Client: What is the target here, and what is the starting nanobody?

Consultant: The target is a universal stress protein from Actinomycetes, possibly a single domain of it. Residues in both chains are numbered sequentially from the first one shown.

Target sequence: MTVVVGYVPSSSGRAAVLAGIEQARAFDVPLVVVNTDSGRGAGATDGPALVEDTHLEVLRRTLDESGVRAEVRQEPRAEPAEALLDVAAEVRARCIVIGLRPRSMVSKLLLGSTAQQVLLHATCPVVVVKAEPETA

Starting nanobody sequence: QVQLVESGGGLVQVGGSLRLSCVVSGSSSVSYSVGWYRQAPGKRREMVADINYDGTIDYAGSVKGRFTISRDNAKKTSYLQMNNVKPEDTGVYYCRLEFFYSYWGQGTQVTVSS

In silico complex, binder last:
Amino acid sequence: MTVVVGYVPSSSGRAAVLAGIEQARAFDVPLVVVNTDSGRGAGATDGPALVEDTHLEVLRRTLDESGVRAEVRQEPRAEPAEALLDVAAEVRARCIVIGLRPRSMVSKLLLGSTAQQVLLHATCPVVVVKAEPETA
Amino acid sequence: QVQLVESGGGLVQVGGSLRLSCVVSGSSSVSYSVGWYRQAPGKRREMVADINYDGTIDYAGSVKGRFTISRDNAKKTSYLQMNNVKPEDTGVYYCRLEFFYSYWGQGTQVTVSS
């Protein structure tokens, strides 16, 4: 069995990675981190990524330092939830870990479409963690 | 490493306009969020405007319709256009970048005078 983490380059993605590491340790199982970011959002370019992305470097270092057996998968899709669910089925996931981003320090937390679809369709436990709004 | 430099702060009259800029250096990432926060003396730092990594934009209720956040990825720069400023907009404005950790600029003072 494997813990599956939904990762995006944000504080919610970091929170999910950290919680996923804790889950993998608790169950003595490997970790698969699924990067679902397409690169087409606010920072999008039309060409292929020719330079290693800094957030992936930080992610890899964090996983290496954690001591858990981990791999990172690149699954950029229009529907990130499908990528998470597909990987979870492939590896027979123990659980799927996803993070929620607070909209602002003064706004209430919103459940995005990726989280909704994972919750509706996952056949394993789903661990949802909140990103801390200011402490990182 | 990652560094953020704000500019464009200063004195502005009530009802006036000001444009803040934030230049990012030391990062090869194209997937990140950028935001502007402000802090008045004796108050907590609050979000003003944010562009998420996926392009979603959010504004504090107190600035909606008056402030506009934007970014120019080629220049690795984010902007906060402040229009129709009010005395309550006075404070130190910080730019923030986030992709795994948060990175902050040193802040730029905006003072709204009557």

Client: Where does the nanobody sit?

Consultant: On a surface that mixes greasy and charged patches. Target Y7, V58 and L59 form a greasy area beside R14, with S10, S11, T54 and H55 next to it. Around them lie the D37 to A44 loop and two positive residues, R101 and R103. In the starting pose, binder CDR3 covers the greasy area, CDR2 faces R101 and R103, and CDR1 lies near D37. Both the structures and the binding changes are computed, not measured: a model judges each predicted interface.

Client: The first mutant changes CDR1 and CDR2 together: S28->T, S31->E and D54->Y. What happens?

Consultant: It is far less likely to bind, by the model, so the start remains the best design so far. S31 H-bonds to target D37, while S28 and D54 only graze the target. The mutant has no trustworthy predicted pose, so its new contacts can't be read. One likely factor is that E31 brings a negative charge towards D37, but the three mutations aren't separated.

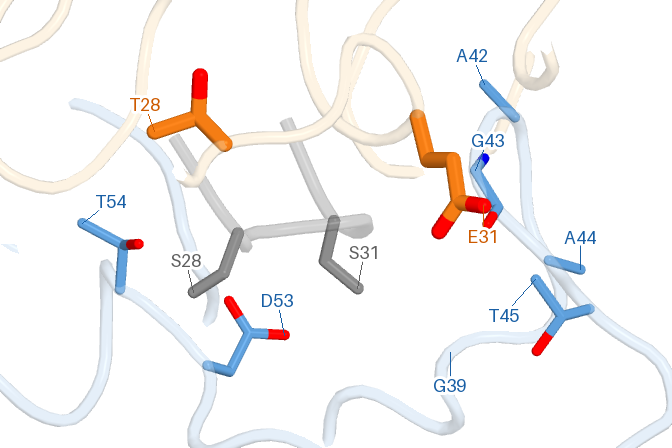
Close-up of S31->E and S28->T laid onto the earlier pose, with old side chains gray, new ones orange and target residues, including D53 and T54, blue. Only one of the repeated predictions is pictured each time, with dashes for its possible hydrogen bonds; some don't hold up in repeat predictions, and the text doesn't count them.

Client: Next, S31->Y in CDR1, I57->Q in CDR2 and F100->H in CDR3?

Consultant: Predicted binding is greatly reduced, and nothing is carried forward. F100 packs against Y7, R14, V58, L59 and T62 of the target, whereas I57 has no steady contact. Again the model can't place the mutant with confidence. Histidine is more polar than phenylalanine, which probably suits the greasy area poorly, though Y31 or Q57 could share the blame.

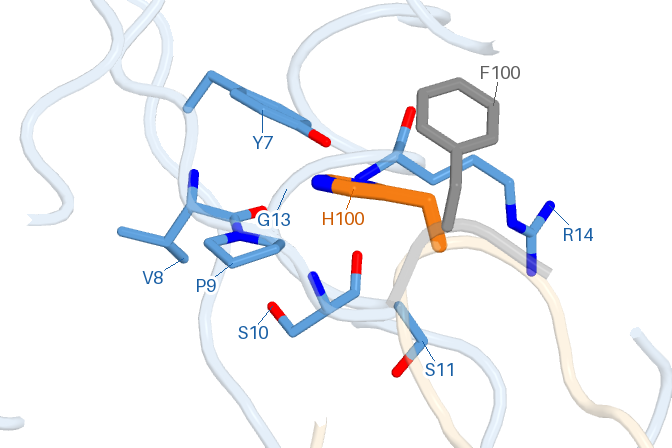
Close-up of F100->H laid onto the earlier pose, near target residues Y7, S10 and R14.

Client: What about a single mutation in CDR3, E98->D?

Consultant: The modelled interface improves, and D98 is carried forward. Like E98, D98 packs on target S10 and S11 and H-bonds to both the backbone and side chain of S11. The pose shifts: binder R96 gains an H-bond to S11, while F100 loses its backbone H-bond to R14 and its packing on T62. Perhaps the shorter acid keeps the useful charge while letting the loop settle differently.

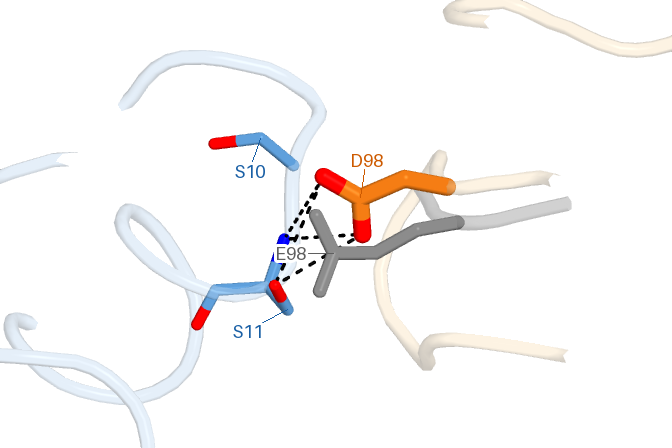
Close-up of E98->D beside target residues S10 and S11.

Client: On top of D98, V30->S and S31->R in CDR1, with F100->W in CDR3?

Consultant: This mutant is more likely to bind, by the model, and all three mutations are carried forward. In the shifted pose, V30 and S31 had only grazed the target. R31 now forms a salt bridge with D37, packs on D37 and G39, and H-bonds to the backbone of G39 and R40. W100 keeps the contacts of F100 and adds T62, but F99 and Y32 of the binder lose their packing on H55. The opposite charges of R31 and D37 are a plausible source of the gain, though the mutations came as a set.

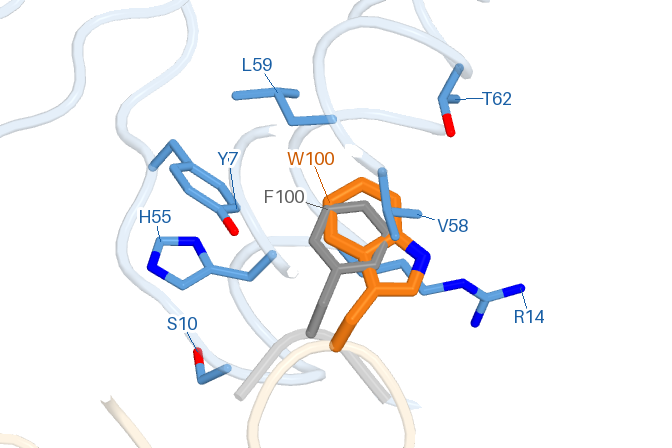
Close-up of F100->W among target residues Y7, R14, V58, L59 and T62.

Client: Then Y53->P, alone, in CDR2?

Consultant: Far less likely to bind, by the model; Y53 stays. Y53 packs on target V8, P9 and D37, while P53 merely brushes G41 and R101. The pose moves too, and R31 loses its H-bond to the backbone of R40. Proline lacks the broad aromatic ring, which probably leaves V8 and P9 poorly covered.

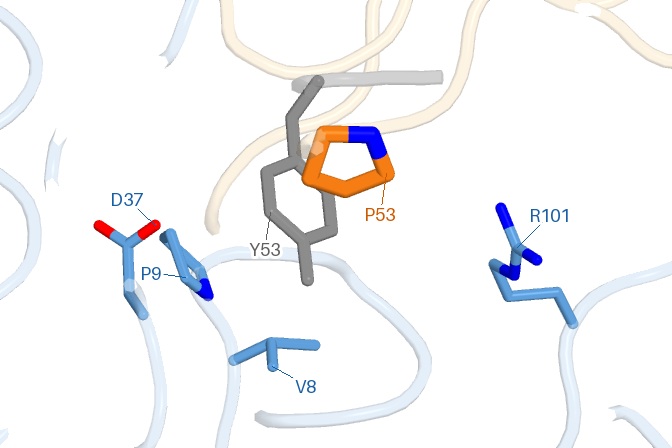
Close-up of Y53->P, with target residues V8, P9, D37 and R101.

Client: And W100->F, putting the original residue back at that position?

Consultant: Predicted binding is improved, so F100 returns, alongside S30, R31 and D98. F100 still packs on Y7, R14, V58 and L59, giving up only T62. Its neighbour F99 regains packing on T54 and H55, while D58 loses its packing on R103. The smaller ring may leave more room for F99.

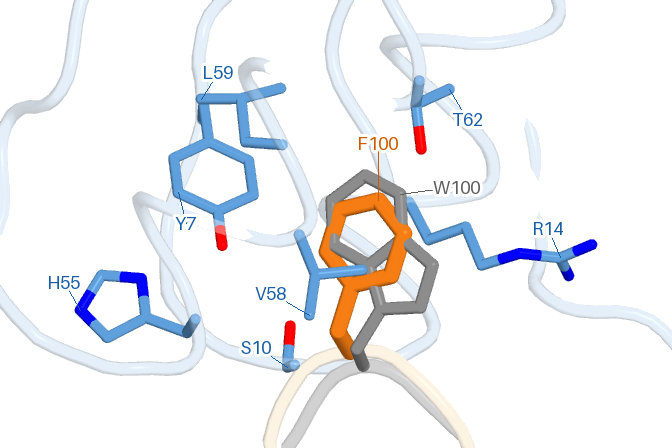
Close-up of W100->F among target residues Y7, R14, V58, L59 and T62.

Client: Next, D58->Q in CDR2 with D98->P and Y101->K in CDR3?

Consultant: The modelled interface deteriorates badly, and the best design so far is unchanged. D98 holds S11 through H-bonds, Y101 packs on R14 and V58, and D58 only grazes R103. No reliable pose emerges for the mutant. Proline can't replace the acid of D98, a likely part of the loss, but the other two mutations are not ruled out.

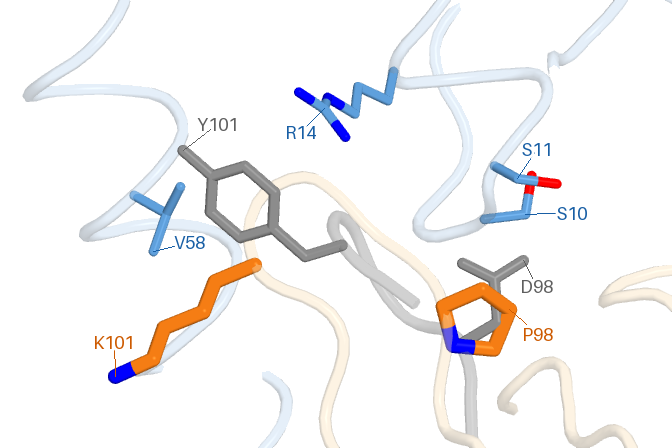
Close-up of D98->P and Y101->K near target residues S10, S11, R14 and V58.

Client: Three mutations within CDR3: R96->L, D98->Q and F99->K?

Consultant: Predicted binding falls sharply, so none is kept. R96 and D98 both H-bond to S11, while F99 packs on T54 and H55 and pairs with S10 backbone to backbone. The mutant's pose is too uncertain to show what replaces them. Losing the acid at 98 may hurt, as could the charge at 99; this mutant can't tell them apart.

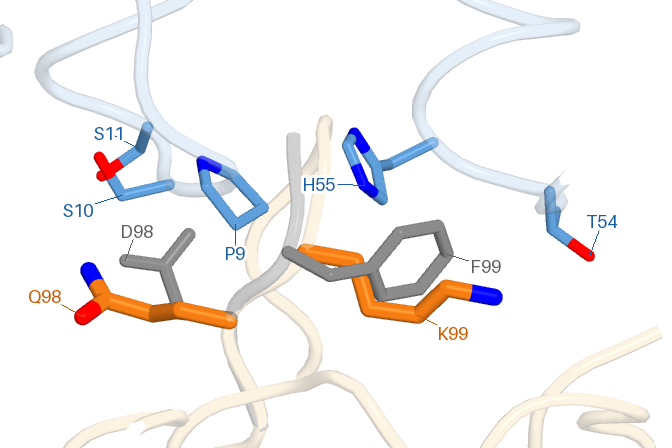
Close-up of F99->K and D98->Q laid onto the earlier pose, near target residues S10, S11, T54 and H55.

Client: S29->V and S30->N in CDR1, plus F99->V in CDR3?

Consultant: Less likely to bind, by the model, and set aside. S29 had packed on H55 and S30 had H-bonded to D53; V29 has no steady contact and N30 only skims G43, A44 and T45. V99 keeps the backbone H-bond with S10 but loses the packing on T54 and H55. Valine's smaller, non-aromatic side chain is a reasonable explanation for that last loss, though not necessarily for the whole result.

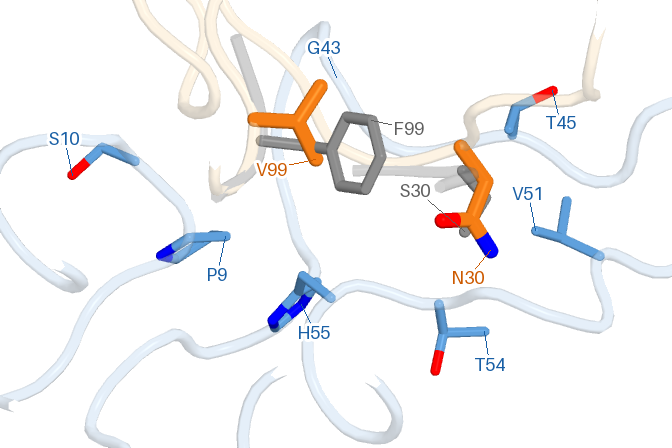
Close-up of F99->V and S30->N, with target residues S10, T45, T54 and H55 among those drawn.

Client: N52->S in CDR2, with R96->G and S102->A in CDR3?

Consultant: Predicted binding is reduced, so the best design so far stands. N52 packs on R101; S52 H-bonds to it instead. G96 loses the H-bond to S11, and A102 gives up packing on E134 for a faint touch on S11. Glycine has no side chain to replace R96's, a likely contributor, but the shares can't be divided.

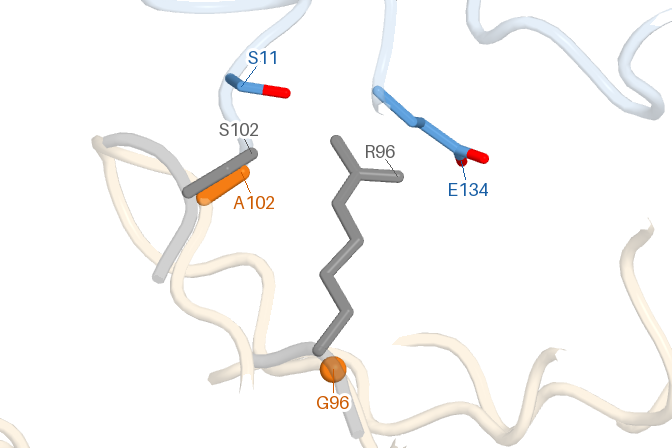
Close-up of S102->A and R96->G near target residues S11 and E134.

Client: S30->V in CDR1, with F100->Y and S102->G in CDR3?

Consultant: Much less likely to bind, by the model, and not carried forward. Y100 keeps all the packing of F100 and even adds an H-bond to T62. Elsewhere, V30 loses the H-bond to D53, G102 loses E134, and R96 loses its H-bond to S11. The polar hydroxyl of Y100 may fit the greasy area badly, but the contacts don't settle which mutation matters most.

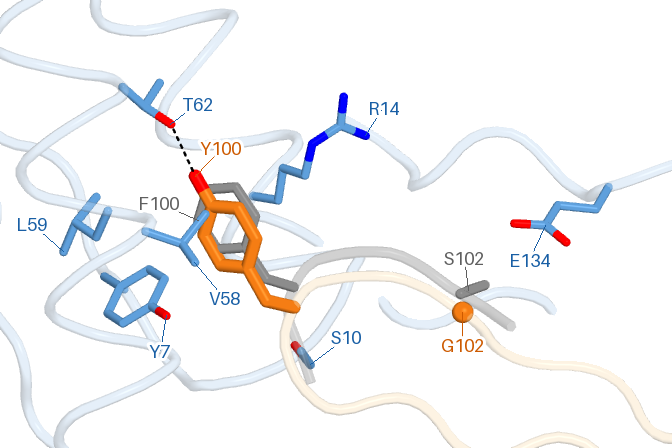
Close-up of F100->Y and S102->G, with target residues Y7, R14, V58, T62 and E134 among those drawn.

Client: Y53->D and D54->E in CDR2, with F99->Y in CDR3?

Consultant: The modelled interface deteriorates severely; all three are dropped. Y53 packs on V8, P9 and D37, F99 on T54 and H55, and D54 barely meets the G41 loop. The mutant lacks a dependable pose. D53 would swap an aromatic ring for a negative charge near D37, a probable problem, but Y99 might also contribute.

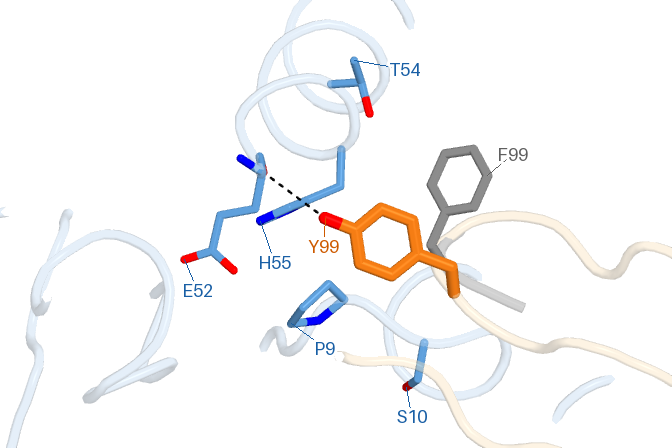
Close-up of F99->Y near target residues P9, S10, E52, T54 and H55.

Client: T56->D alone, in CDR2?

Consultant: Predicted binding is far lower, and T56 stays. T56 has no steady contact, and D56 only grazes R101. The pose shifts, costing R31 its H-bond to the backbone of R40 and Y53 its packing on D37. An acid near R101 looks favorable on charge alone, so the contacts don't fully explain the size of the drop.

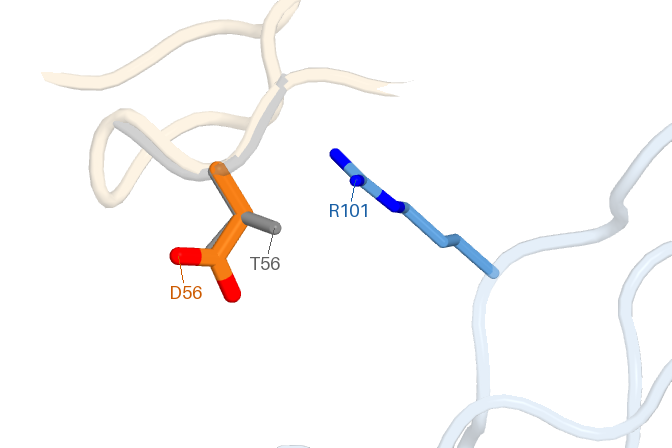
Close-up of T56->D near target residue R101, with the old binder laid onto the new pose.

Client: Y53->N, again a single mutation in CDR2?

Consultant: It is far less likely to bind, by the model, and Y53 remains. N53 barely reaches P9 and G41, replacing firm packing on V8, P9 and D37. R31 also loses its packing on P9 and its H-bond to the backbone of R40. Asparagine is small and polar, so it probably can't cover this patch as tyrosine does.

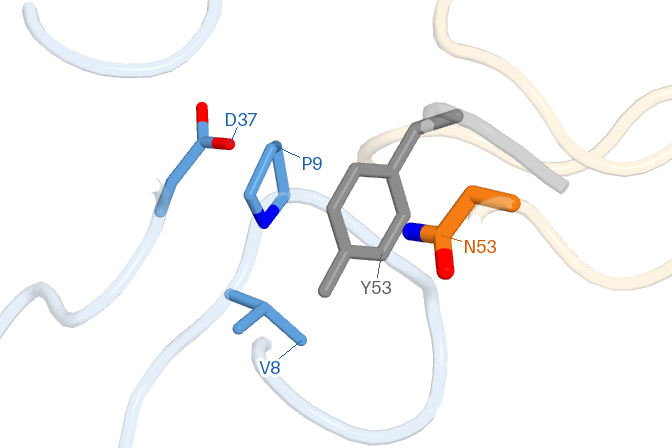
Close-up of Y53->N near target residues V8, P9 and D37.

Client: S29->Y alone, in CDR1?

Consultant: Predicted binding drops heavily, so S29 is retained. S29 packs on H55, but Y29 finds no steady contact. R31 loses P9 and the backbone of R40 as well. The larger side chain may simply not fit there.

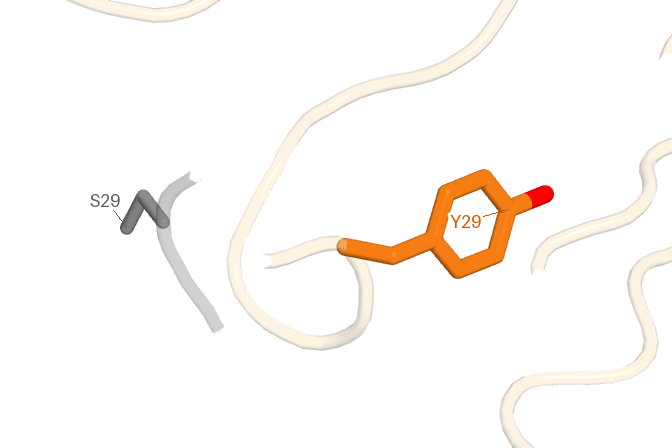
Close-up of S29->Y, with the old binder laid onto the new pose and no target residue close enough to be drawn.

Client: F99->K on its own, in CDR3?

Consultant: The modelled interface is much worse, and F99 stays. K99 has backbone H-bonds with S10 and S11 and a further H-bond to T54, yet loses the packing on T54 and H55. The likely reason is that a charged, non-aromatic chain can't replace the ring's packing.

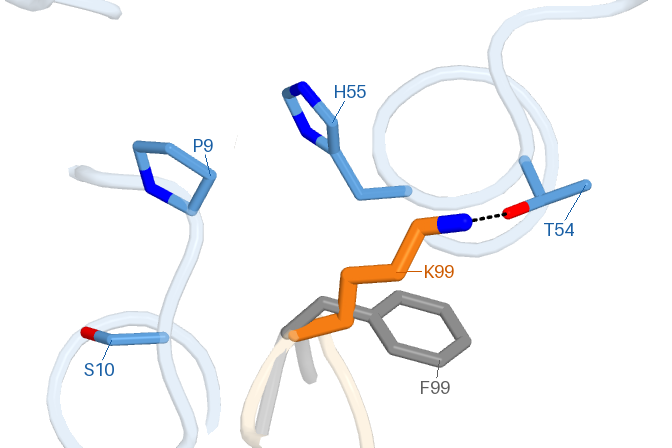
Close-up of F99->K near target residues P9, S10, T54 and H55.

Client: And D54->W in CDR2, with F99->D and Y101->L in CDR3?

Consultant: Far less likely to bind, by the model; nothing is carried forward. F99 packs on T54 and H55, Y101 on R14 and V58, while D54 touches the target only lightly. No firm pose is predicted. D99 replaces an aromatic ring with a charge, a likely weakness, though W54 and L101 remain possible causes.

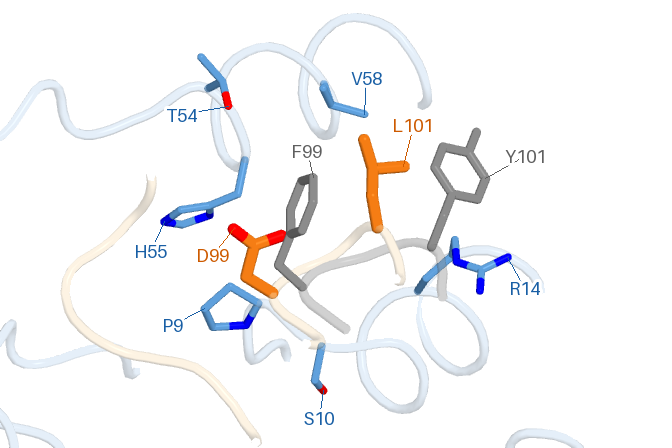
Close-up of F99->D and Y101->L near target residues S10, R14, T54, H55 and V58.

Client: So which design is the overall best?

Consultant: The one carrying V30->S, S31->R and E98->D, with F100 as at the start. It is far more likely to bind than the start, by the model, although confidence in its predicted interface is only moderate.

Final nanobody sequence: QVQLVESGGGLVQVGGSLRLSCVVSGSSSSRYSVGWYRQAPGKRREMVADINYDGTIDYAGSVKGRFTISRDNAKKTSYLQMNNVKPEDTGVYYCRLDFFYSYWGQGTQVTVSS

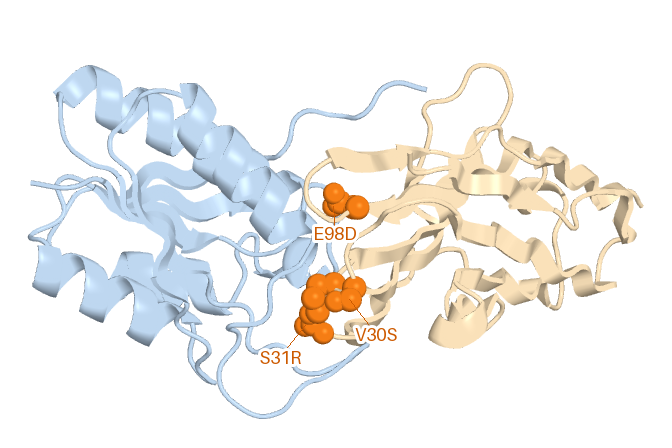
The whole final complex, with the target pale blue, the binder pale orange and the side chains that differ from the start shown as orange spheres.

Client: What does this target want from a binder?

Consultant: The predictions favor aromatic side chains at three binder positions. Y53 covers V8 and P9, and both single replacements, P and N, fare far worse. F99 packs on T54 and H55; K alone fails badly there, and backbone H-bonds don't rescue it. F100 fills the area around Y7, V58 and L59. It beats W directly, while H and Y appear only in losing combinations.

They also favor charges matched to the target. An acid at 98 suits S10 and S11, with D preferred over E; P and Q lose, but only alongside other mutations. R31 suits D37, though its gain came in a set, and E31 lost in one. D50 forms a salt bridge with R101 and is never varied, so its value is untested.

Keep S29 small: Y alone is strongly disfavored. Leave T56 alone too, since D is costly there for reasons the contacts don't fully show. R96, Y101 and S102 make useful-looking contacts with S11, R14 and V58, and E134, but their replacements were always grouped, so their individual worth stays open. Above all, an added H-bond doesn't guarantee better predicted binding if aromatic packing is lost.